Researcher: The site on this antibiotic biosynthesis monooxygenase from Euryarchaeota mixes aromatic and charged side chains where a helical surface meets a strand. How can a nanobody satisfy both kinds of chemistry?

The target sequence is: MGEDTIFSIGEWTVTPGKEKVFLEKWRDFSQWSLNHINGGRWVYVVQDRERPNKFISFGIWESAEDYAAWRHSTKFKSAFAEFGNLCDKVEYSTSTEVLHRYR

The starting nanobody is: QVQLQESGGGLVQAGGSLRLSCAASGRTDSINLMGWFRQAPGKEREFVATIVREFDLTYYTDSVKGRFTISRDNAKNTVYLQMNSLKPDDTAVYYCAASEKKDLVGKKPSDYDYWGQGTQVTVSS

Predicted structure:
Amino acid sequence: MGEDTIFSIGEWTVTPGKEKVFLEKWRDFSQWSLNHINGGRWVYVVQDRERPNKFISFGIWESAEDYAAWRHSTKFKSAFAEFGNLCDKVEYSTSTEVLHRYR
Amino acid sequence: QVQLQESGGGLVQAGGSLRLSCAASGRTDSINLMGWFRQAPGKEREFVATIVREFDLTYYTDSVKGRFTISRDNAKNTVYLQMNSLKPDDTAVYYCAASEKKDLVGKKPSDYDYWGQGTQVTVSS
């Protein structure tokens, strides 16, 4: 039985005017995450082209165990509390990868 | 339907402590957000603290950080607000609120669907 890749996906409505601080904190948190969770593969944070306070984050984890290590870390809890202070709304989910293609 | 009942309010001297409780009943198993708001006479209802079941997150308004602690007892479907180092400016009716929304943030009254009747907290100098 193989490990399934887990995607952690966040939808962030940042309080207008706090976008720069939000991104700086995300930069620090994502760097910590990749440095401390061996199965962390990559992190993307994208900004809506029309609504600059809207962001989507993607974290990619090699296994459910790697995701769980990240998700249950004290750093995760403190970081998400800080993000929540900067946001008007946050929606979060996880998904299993079912298809990818590379060029 | 969810019903909320606050308790624990009263009169306390400045510097003192109170612990508010909010007991939830009804269909409580899908509640994600629970929080406290307060309203002083002549003012709008303001956010105090919220606790989010998802990830066990808590948020506080700046004026209460370090003095108030929100916590939850899942077995009793009860949320608490421990209020320490109380100031006269904390005098207000305190309202408990709850929501089933999956949001990880709940700082606005419009984020909440269920409300308690309120409990008075009066802080004297």
């Amino acid at each position: 039985m193989g490990e399934d890749t887990i995607f952690s996906i966040g939808e962030w409505t940042v309080t207008p005017g706090k976008e720069k601080v939000f991104l700086e904190k995300w930069r620090d948190f994502s760097q910590w995450s990749l440095n401390h969770i061996n199965g962390g593969r990559w992190v993307y944070v994208v900004q809506d082209r029309e609504r600059p306070n809207k962001f989507i984050s993607f974290g990619i984890w090699e296994s459910a165990e790697d995701y769980a290590a990240w998700r249950h870390s004290t750093k995760f809890k403190s970081a998400f509390a800080e993000f929540g202070n900067l946001c008007d709304k946050v929606e979060y989910s996880t998904s299993t990868e079912v298809l990818h293609r590379y060029r | 339907q969810v019903q909320l009942q606050e308790s624990g309010g009263g009169l306390v001297q400045a510097g003192g402590s109170l612990r508010l409780s909010c007991a939830a009943s009804g269909r409580t198993d899908s509640i994600n957000l629970m929080g406290w708001f307060r309203q002083a006479p002549g003012k709008e209802r303001e956010f105090v603290a919220t606790i989010v079941r998802e990830f066990d997150l808590t948020y506080y308004t700046d004026s209460v950080k370090g003095r108030f602690t929100i916590s939850r007892d899942n077995a009793k479907n009860t949320v608490y607000l421990q209020m320490n180092s109380l100031k006269p400016d904390d005098t207000a009716v305190y309202y408990c609120a709850a929501s089933e929304k999956k949001d990880l943030v709940g700082k606005k009254p419009s984020d909440y669907d269920y409300w308690g009747q309120g409990t008075q907290v009066t802080v004297s100098s």

Modeller: Its CDR2 loop lies against the helical surface, and CDR3 reaches the strand. All structures and binding outcomes here are computed, not measured. Numbering is sequential along each chain, not an antibody scheme. Mutations are always in the nanobody, and each variant is compared with the baseline, the best design so far.

Researcher: In CDR3, Asp103 touches target Lys89 and hydrogen-bonds to the Val90 backbone. What does Asp103Ile do?

Modeller: It is expected to enhance affinity and becomes the baseline. Isoleucine keeps the Lys89 contact without the hydrogen bond, while its neighbours Lys102 and Val105 gain backbone bonds to target Tyr92 and Val90. This branched residue favors extended backbones, which probably helps CDR3 pair with the strand.

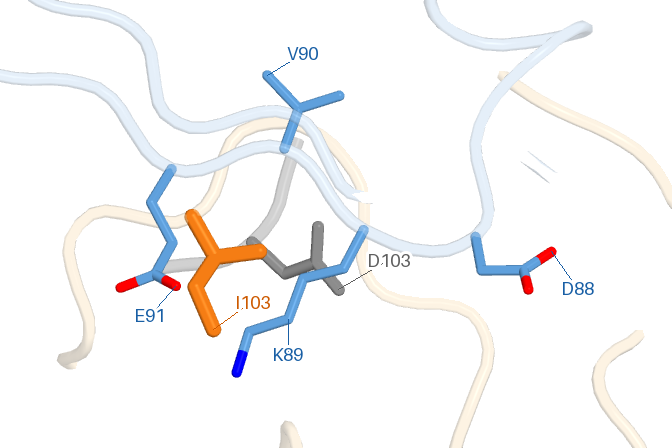
Asp103Ile beside target Lys89, Val90 and Glu91, with the old side chain gray, the new orange and the target blue. Each close-up shows one of several predicted models, with close polar atoms joined by dashes; a bond that most other predictions lack is treated as absent in the text.

Researcher: Asp56 in CDR2 forms a salt bridge with target Lys77. What about Asp56Pro?

Modeller: Predicted affinity hardly moves, so the baseline stays. Proline rests against Lys77 instead, suggesting the charge pair is dispensable.

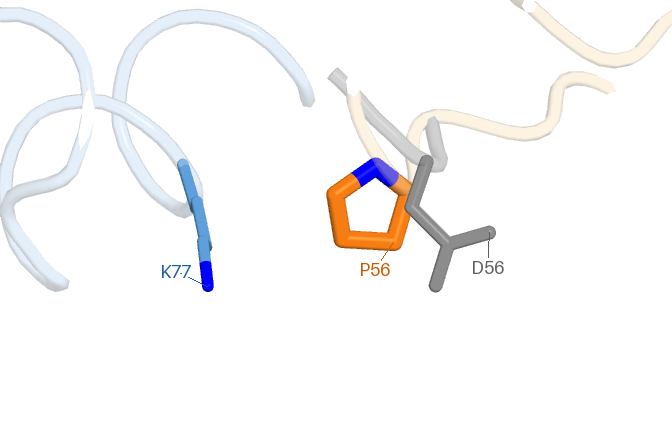
Asp56Pro beside target Lys77.

Researcher: Leu57 touches target Lys77, while Lys107 hydrogen-bonds to the backbone of Gly84, Cys87 and Asp88. How do Leu57Met and Lys107Tyr fare?

Modeller: They are expected to reduce affinity sharply. Methionine adds contact with target Phe80, but tyrosine keeps only the Gly84 bond and leans on Asp88. The lost bonds may be responsible, though neither mutation is isolated.

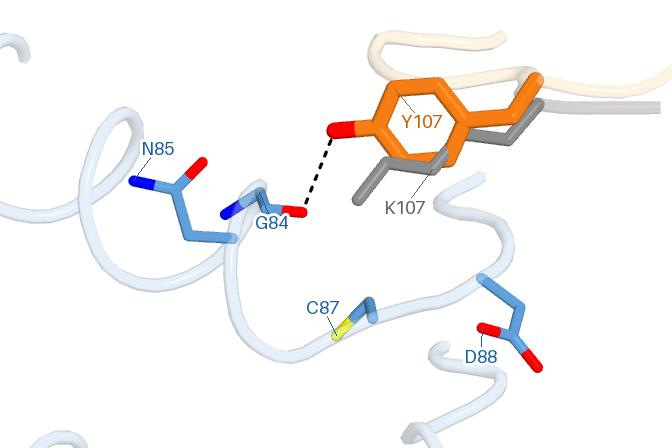
Lys107Tyr near target Gly84, Cys87 and Asp88.

Researcher: Take Phe55Gln with Lys101Pro. Phe55 lies against target Arg71, Phe76 and Tyr92, and Lys101 has no lasting contact.

Modeller: This pair is expected to enhance affinity, and both carry forward. Glutamine trades aromatic packing for a hydrogen bond to the Arg71 backbone, and Asp56 loses its salt bridge. Proline stays off the target but may stiffen CDR3. Either mutation could explain the gain.

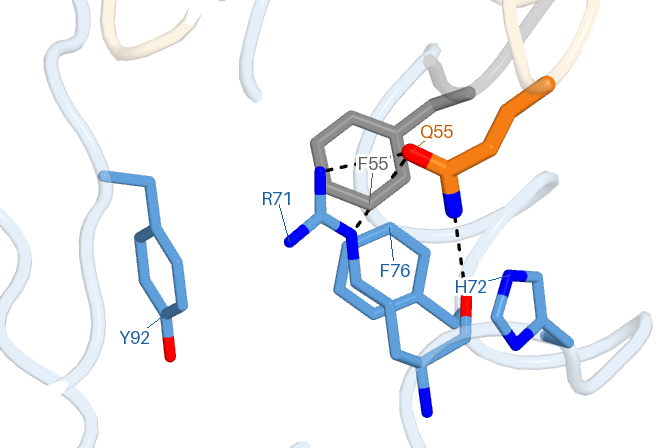
Phe55Gln near target Arg71, Phe76 and Tyr92.

Researcher: Val52 makes no consistent target contact. Does Val52Thr matter?

Modeller: Affinity is expected to hold level. The similarly shaped threonine also stays clear of the target, and the baseline stands.

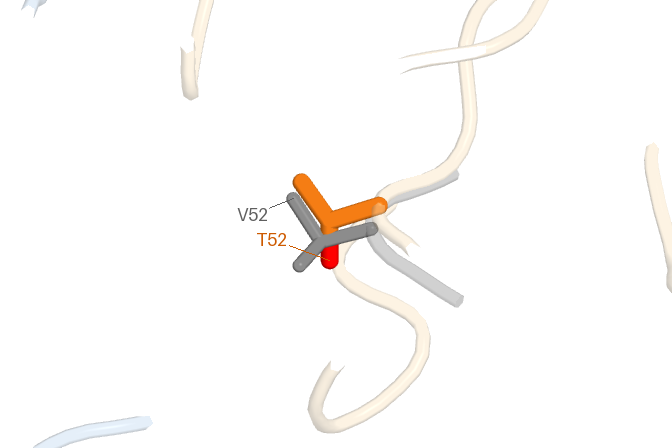
Val52Thr, with no target residue close enough to show.

Researcher: Glu100 also lacks a steady partner. What about the charge reversal Glu100Lys?

Modeller: The predicted affinity is much the same. Lysine finds no partner either, so charge here seems unimportant.

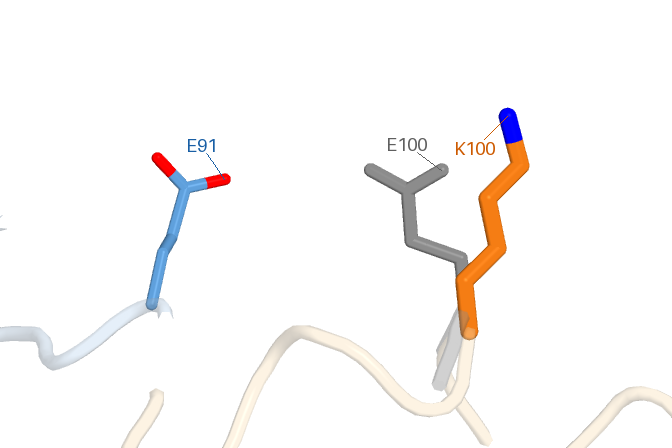
Glu100Lys near target Glu91.

Researcher: Consider Tyr59Lys, Leu104Phe and Gly106Leu. Tyr59 covers target Phe80, Ala81 and Gly84, bonding to the Phe80 backbone. Leu104 touches Phe80 and Tyr92 and pairs with the Val90 backbone, while Gly106 grazes Asp88.

Modeller: A steep reduction in affinity is expected. The nanobody cannot be placed reliably, so new contacts are unknown. Removing a ring from the helix while enlarging two CDR3 residues could spoil the fit in several ways.

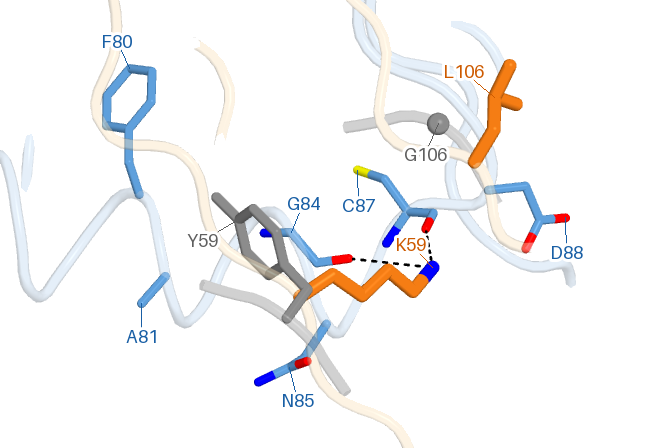
Tyr59Lys and Gly106Leu near target Phe80, Gly84 and Asp88.

Researcher: Leu57 now sits against target Lys77 and Phe80. And Leu57Glu?

Modeller: That is expected to reduce affinity. Glutamate only brushes them and forms no salt bridge. The position probably needs nonpolar surface for the phenyl ring and the lysine's hydrocarbon stem.

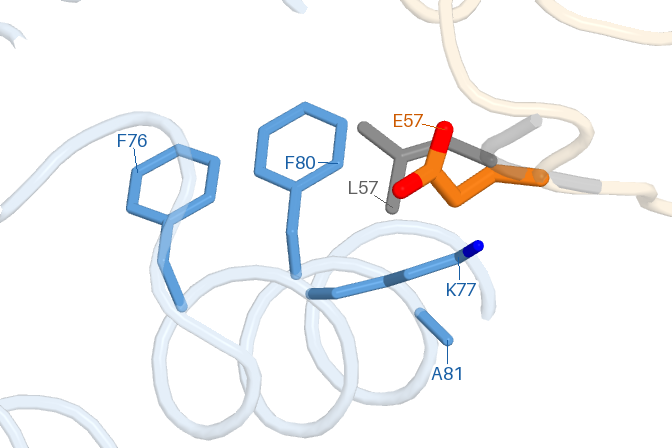
Leu57Glu beside target Lys77 and Phe80.

Researcher: Gly106 just skims target Asp88. What happens with Gly106Ala alone?

Modeller: It should leave predicted affinity about unchanged. Alanine skims Asp88 too, so a methyl group apparently fits without contributing.

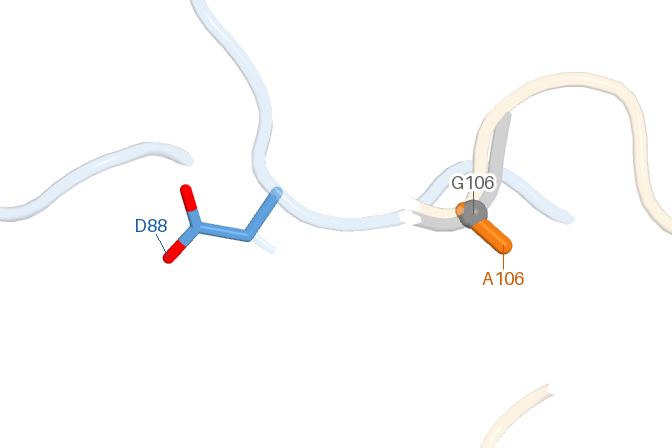
Gly106Ala beside target Asp88.

Researcher: What of Asp56Arg with Tyr59Trp? Asp56 now scarcely reaches target Lys77, and Tyr59 covers Phe80, Ala81 and Gly84.

Modeller: No clear affinity change is expected, and neither is kept. Arginine has no steady contact. Tryptophan extends to target Asn85 and bonds to the Ala81 backbone, so a larger ring seems tolerated.

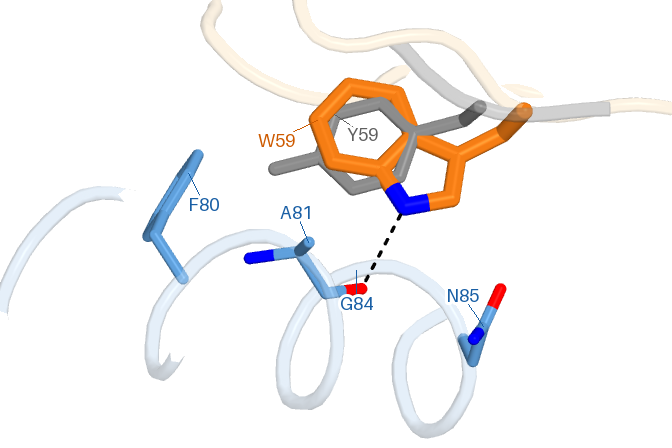
Tyr59Trp against target Phe80, Ala81, Gly84 and Asn85.

Researcher: Another variant combines Asp56Glu, Lys102Arg and Leu104Ser. Asp56 grazes target Lys77, Lys102 pairs with the Tyr92 backbone, and Leu104 contacts the Phe80 and Tyr92 rings.

Modeller: The combination is expected to reduce affinity. Glu56 finds no partner, and Arg102 adds a salt bridge to target Glu91. Serine keeps the Val90 backbone bond but leaves both rings, a loss that plausibly outweighs the new bridge.

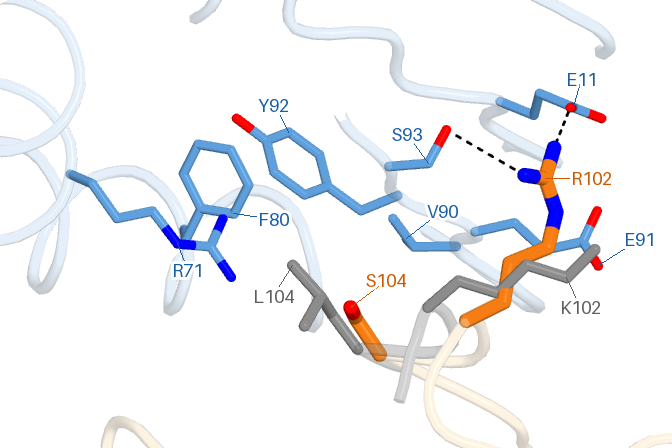
Lys102Arg and Leu104Ser near target Phe80, Val90, Glu91 and Tyr92.

Researcher: And Asp56Gln, Ile103Tyr and Val105Tyr? Asp56 and Ile103 touch the target only lightly, while Val105 packs against Gly84, Lys89 and Val90.

Modeller: Here the expected reduction in affinity is large. Gln56 stays marginal, Tyr103 meets target Lys89 and Glu91, and Tyr105 spreads onto Cys87 and Asp88. Lys107 gains a salt bridge to Asp88 but loses its Gly84 and Cys87 bonds, perhaps displaced by the added bulk.

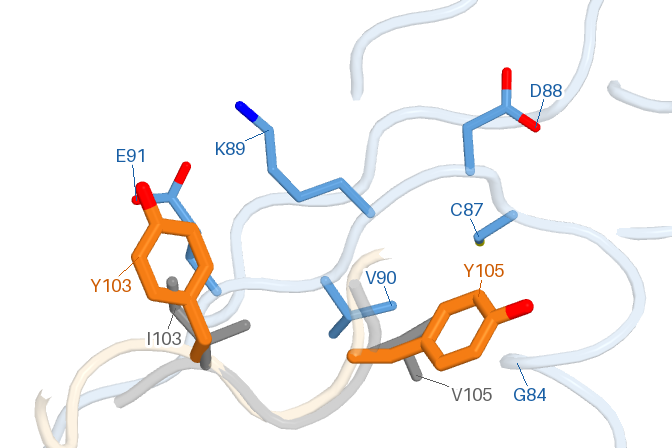
Ile103Tyr and Val105Tyr along target Gly84 and Cys87 to Glu91.

Researcher: Gln55 bonds to the target backbone at Arg71, Lys102 at Tyr92, and Lys107 at Gly84, Cys87 and Asp88. What about Gln55Phe, Lys102Arg and Lys107Arg?

Modeller: Together they are expected to be neutral for affinity. Phenylalanine packs against Arg71 and Phe76, and the arginines retain those bonds except the one to Cys87. This hints that glutamine at 55 is not essential.

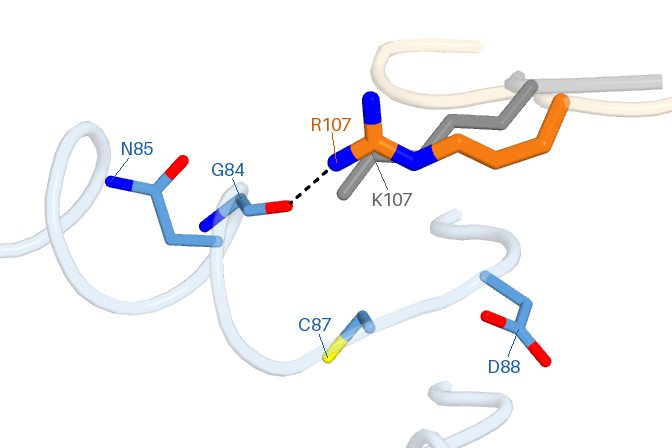
Lys107Arg near target Gly84, Cys87 and Asp88.

Researcher: Tyr59 lies over target Phe80 and Gly84, and Lys107 bonds to the backbone around the helix end. How about Tyr59Glu with Lys107Val?

Modeller: They are expected to reduce affinity severely, and no dependable binding arrangement emerges. Glutamate lacks a ring and valine's side chain cannot donate hydrogen bonds, so both anchors may be lost.

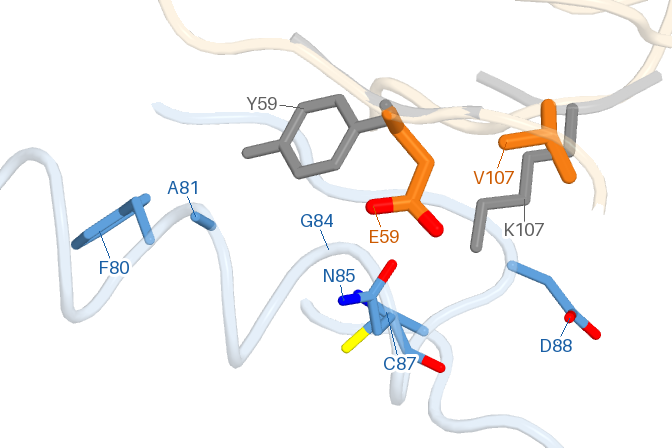
Tyr59Glu and Lys107Val, overlaid on the baseline's pose, near target Phe80, Gly84 and Asp88.

Researcher: What does Lys107Arg do alone, given lysine's bonds to target Gly84, Cys87 and Asp88?

Modeller: Expected affinity is essentially unaltered. Arginine preserves those bonds, so either long, positive side chain seems to suit the backbone carbonyls exposed there.

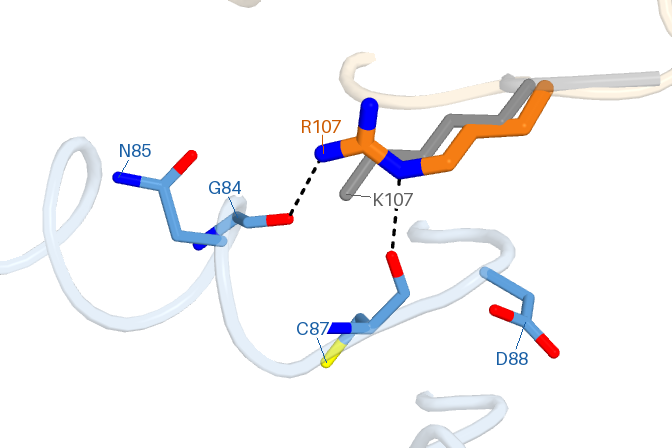
Lys107Arg beside target Gly84, Asn85, Cys87 and Asp88.

Researcher: Leu104 contacts target Phe80 and Tyr92, and Asp111 forms a salt bridge with Lys89. What about Leu104Phe with Asp111Ser?

Modeller: Affinity is expected to be reduced. Phenylalanine keeps Tyr92 but trades Phe80 for Arg71 and Val90 contacts, and serine hardly reaches Lys89. Poorer fit, the missing bridge or both could be responsible.

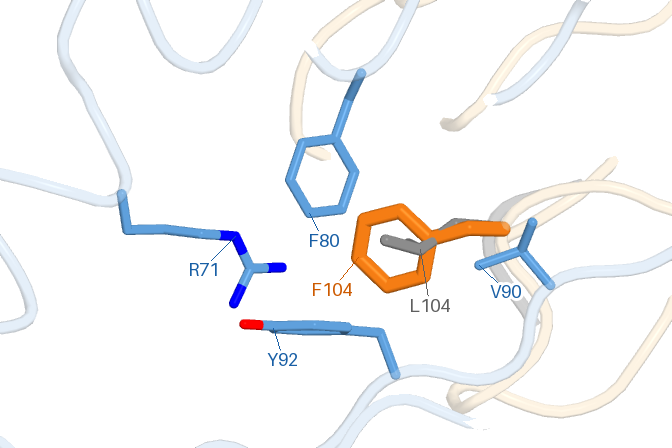
Leu104Phe among target Arg71, Phe80, Val90 and Tyr92.

Researcher: Suppose we have Gln55Phe, Pro101Lys and Ile103Asn. Gln55 bonds to target Arg71, Pro101 has no steady contact, and Ile103 brushes Lys89 to Glu91.

Modeller: That is expected to reduce affinity greatly. Phe55 regains its original Arg71, Phe76 and Tyr92 contacts, while Lys101 and Asn103 engage no more than their predecessors. The contacts do not explain the drop, but proline and isoleucine may help shape CDR3.

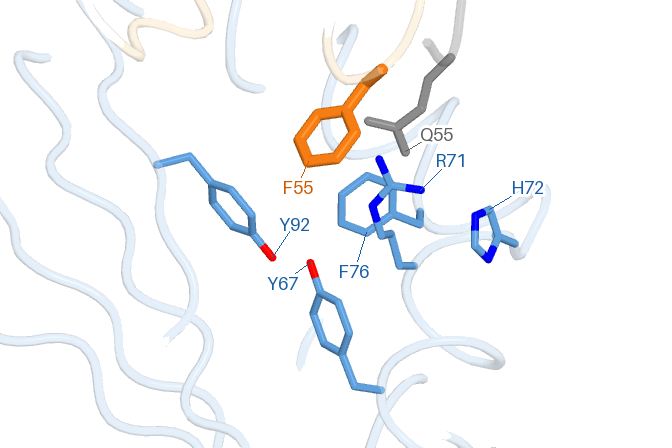
Gln55Phe near target Arg71, Phe76 and Tyr92.

Researcher: What about Leu57Phe, Tyr59Trp and Glu100Gly? Leu57 touches target Lys77 and Phe80, Tyr59 covers Phe80, Ala81 and Gly84, and Glu100 has no partner.

Modeller: These are expected to enhance affinity, and all are kept. Phe57 adds target Phe76, Trp59 reaches Asn85 and bonds to the Ala81 backbone, and Gly100 stays uninvolved. Wider aromatic coverage of the helix is a plausible cause, though no mutation is isolated.

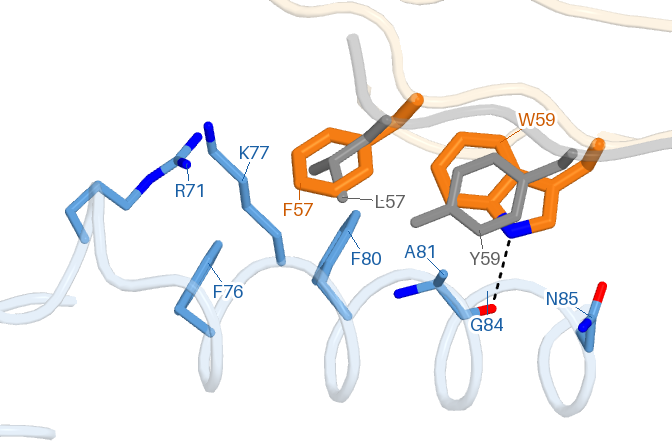
Leu57Phe and Tyr59Trp against target Phe76, Lys77, Phe80, Ala81 and Asn85.

Researcher: Which design is best overall?

Modeller: That last variant, carrying Phe55Gln, Leu57Phe, Tyr59Trp, Glu100Gly, Lys101Pro and Asp103Ile. Its interface is confidently modelled, and its predicted affinity is far above the starting design's.

Its sequence is: QVQLQESGGGLVQAGGSLRLSCAASGRTDSINLMGWFRQAPGKEREFVATIVREQDFTWYTDSVKGRFTISRDNAKNTVYLQMNSLKPDDTAVYYCAASGPKILVGKKPSDYDYWGQGTQVTVSS

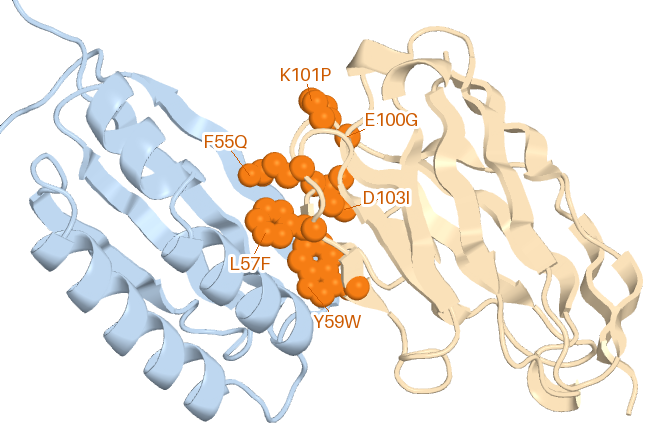
The final complex, with the target pale blue, the nanobody pale orange and the mutated side chains as orange spheres.

Researcher: So what does this target want from a binder?

Modeller: The predictions favor nonpolar cover around target Phe80 and backbone pairing along the strand. That means a hydrophobic residue at nanobody position 57, an aromatic one at 59, and leucine at 104 against target Phe80 and Tyr92. Binder residues 102, 104 and 105 supply the pairing, apparently helped by Ile103 and perhaps Pro101. Position 107 suits lysine or arginine at the helix end, and Asp111 offers target Lys89 a counter-charge. Positions 52, 55, 56 and 100 look more permissive.

The predictions argue against glutamate at 57. With less certainty, because the mutations come in groups, they also disfavor charge at 59, serine or phenylalanine at 104, tyrosines at 103 and 105, and an uncharged residue at 107.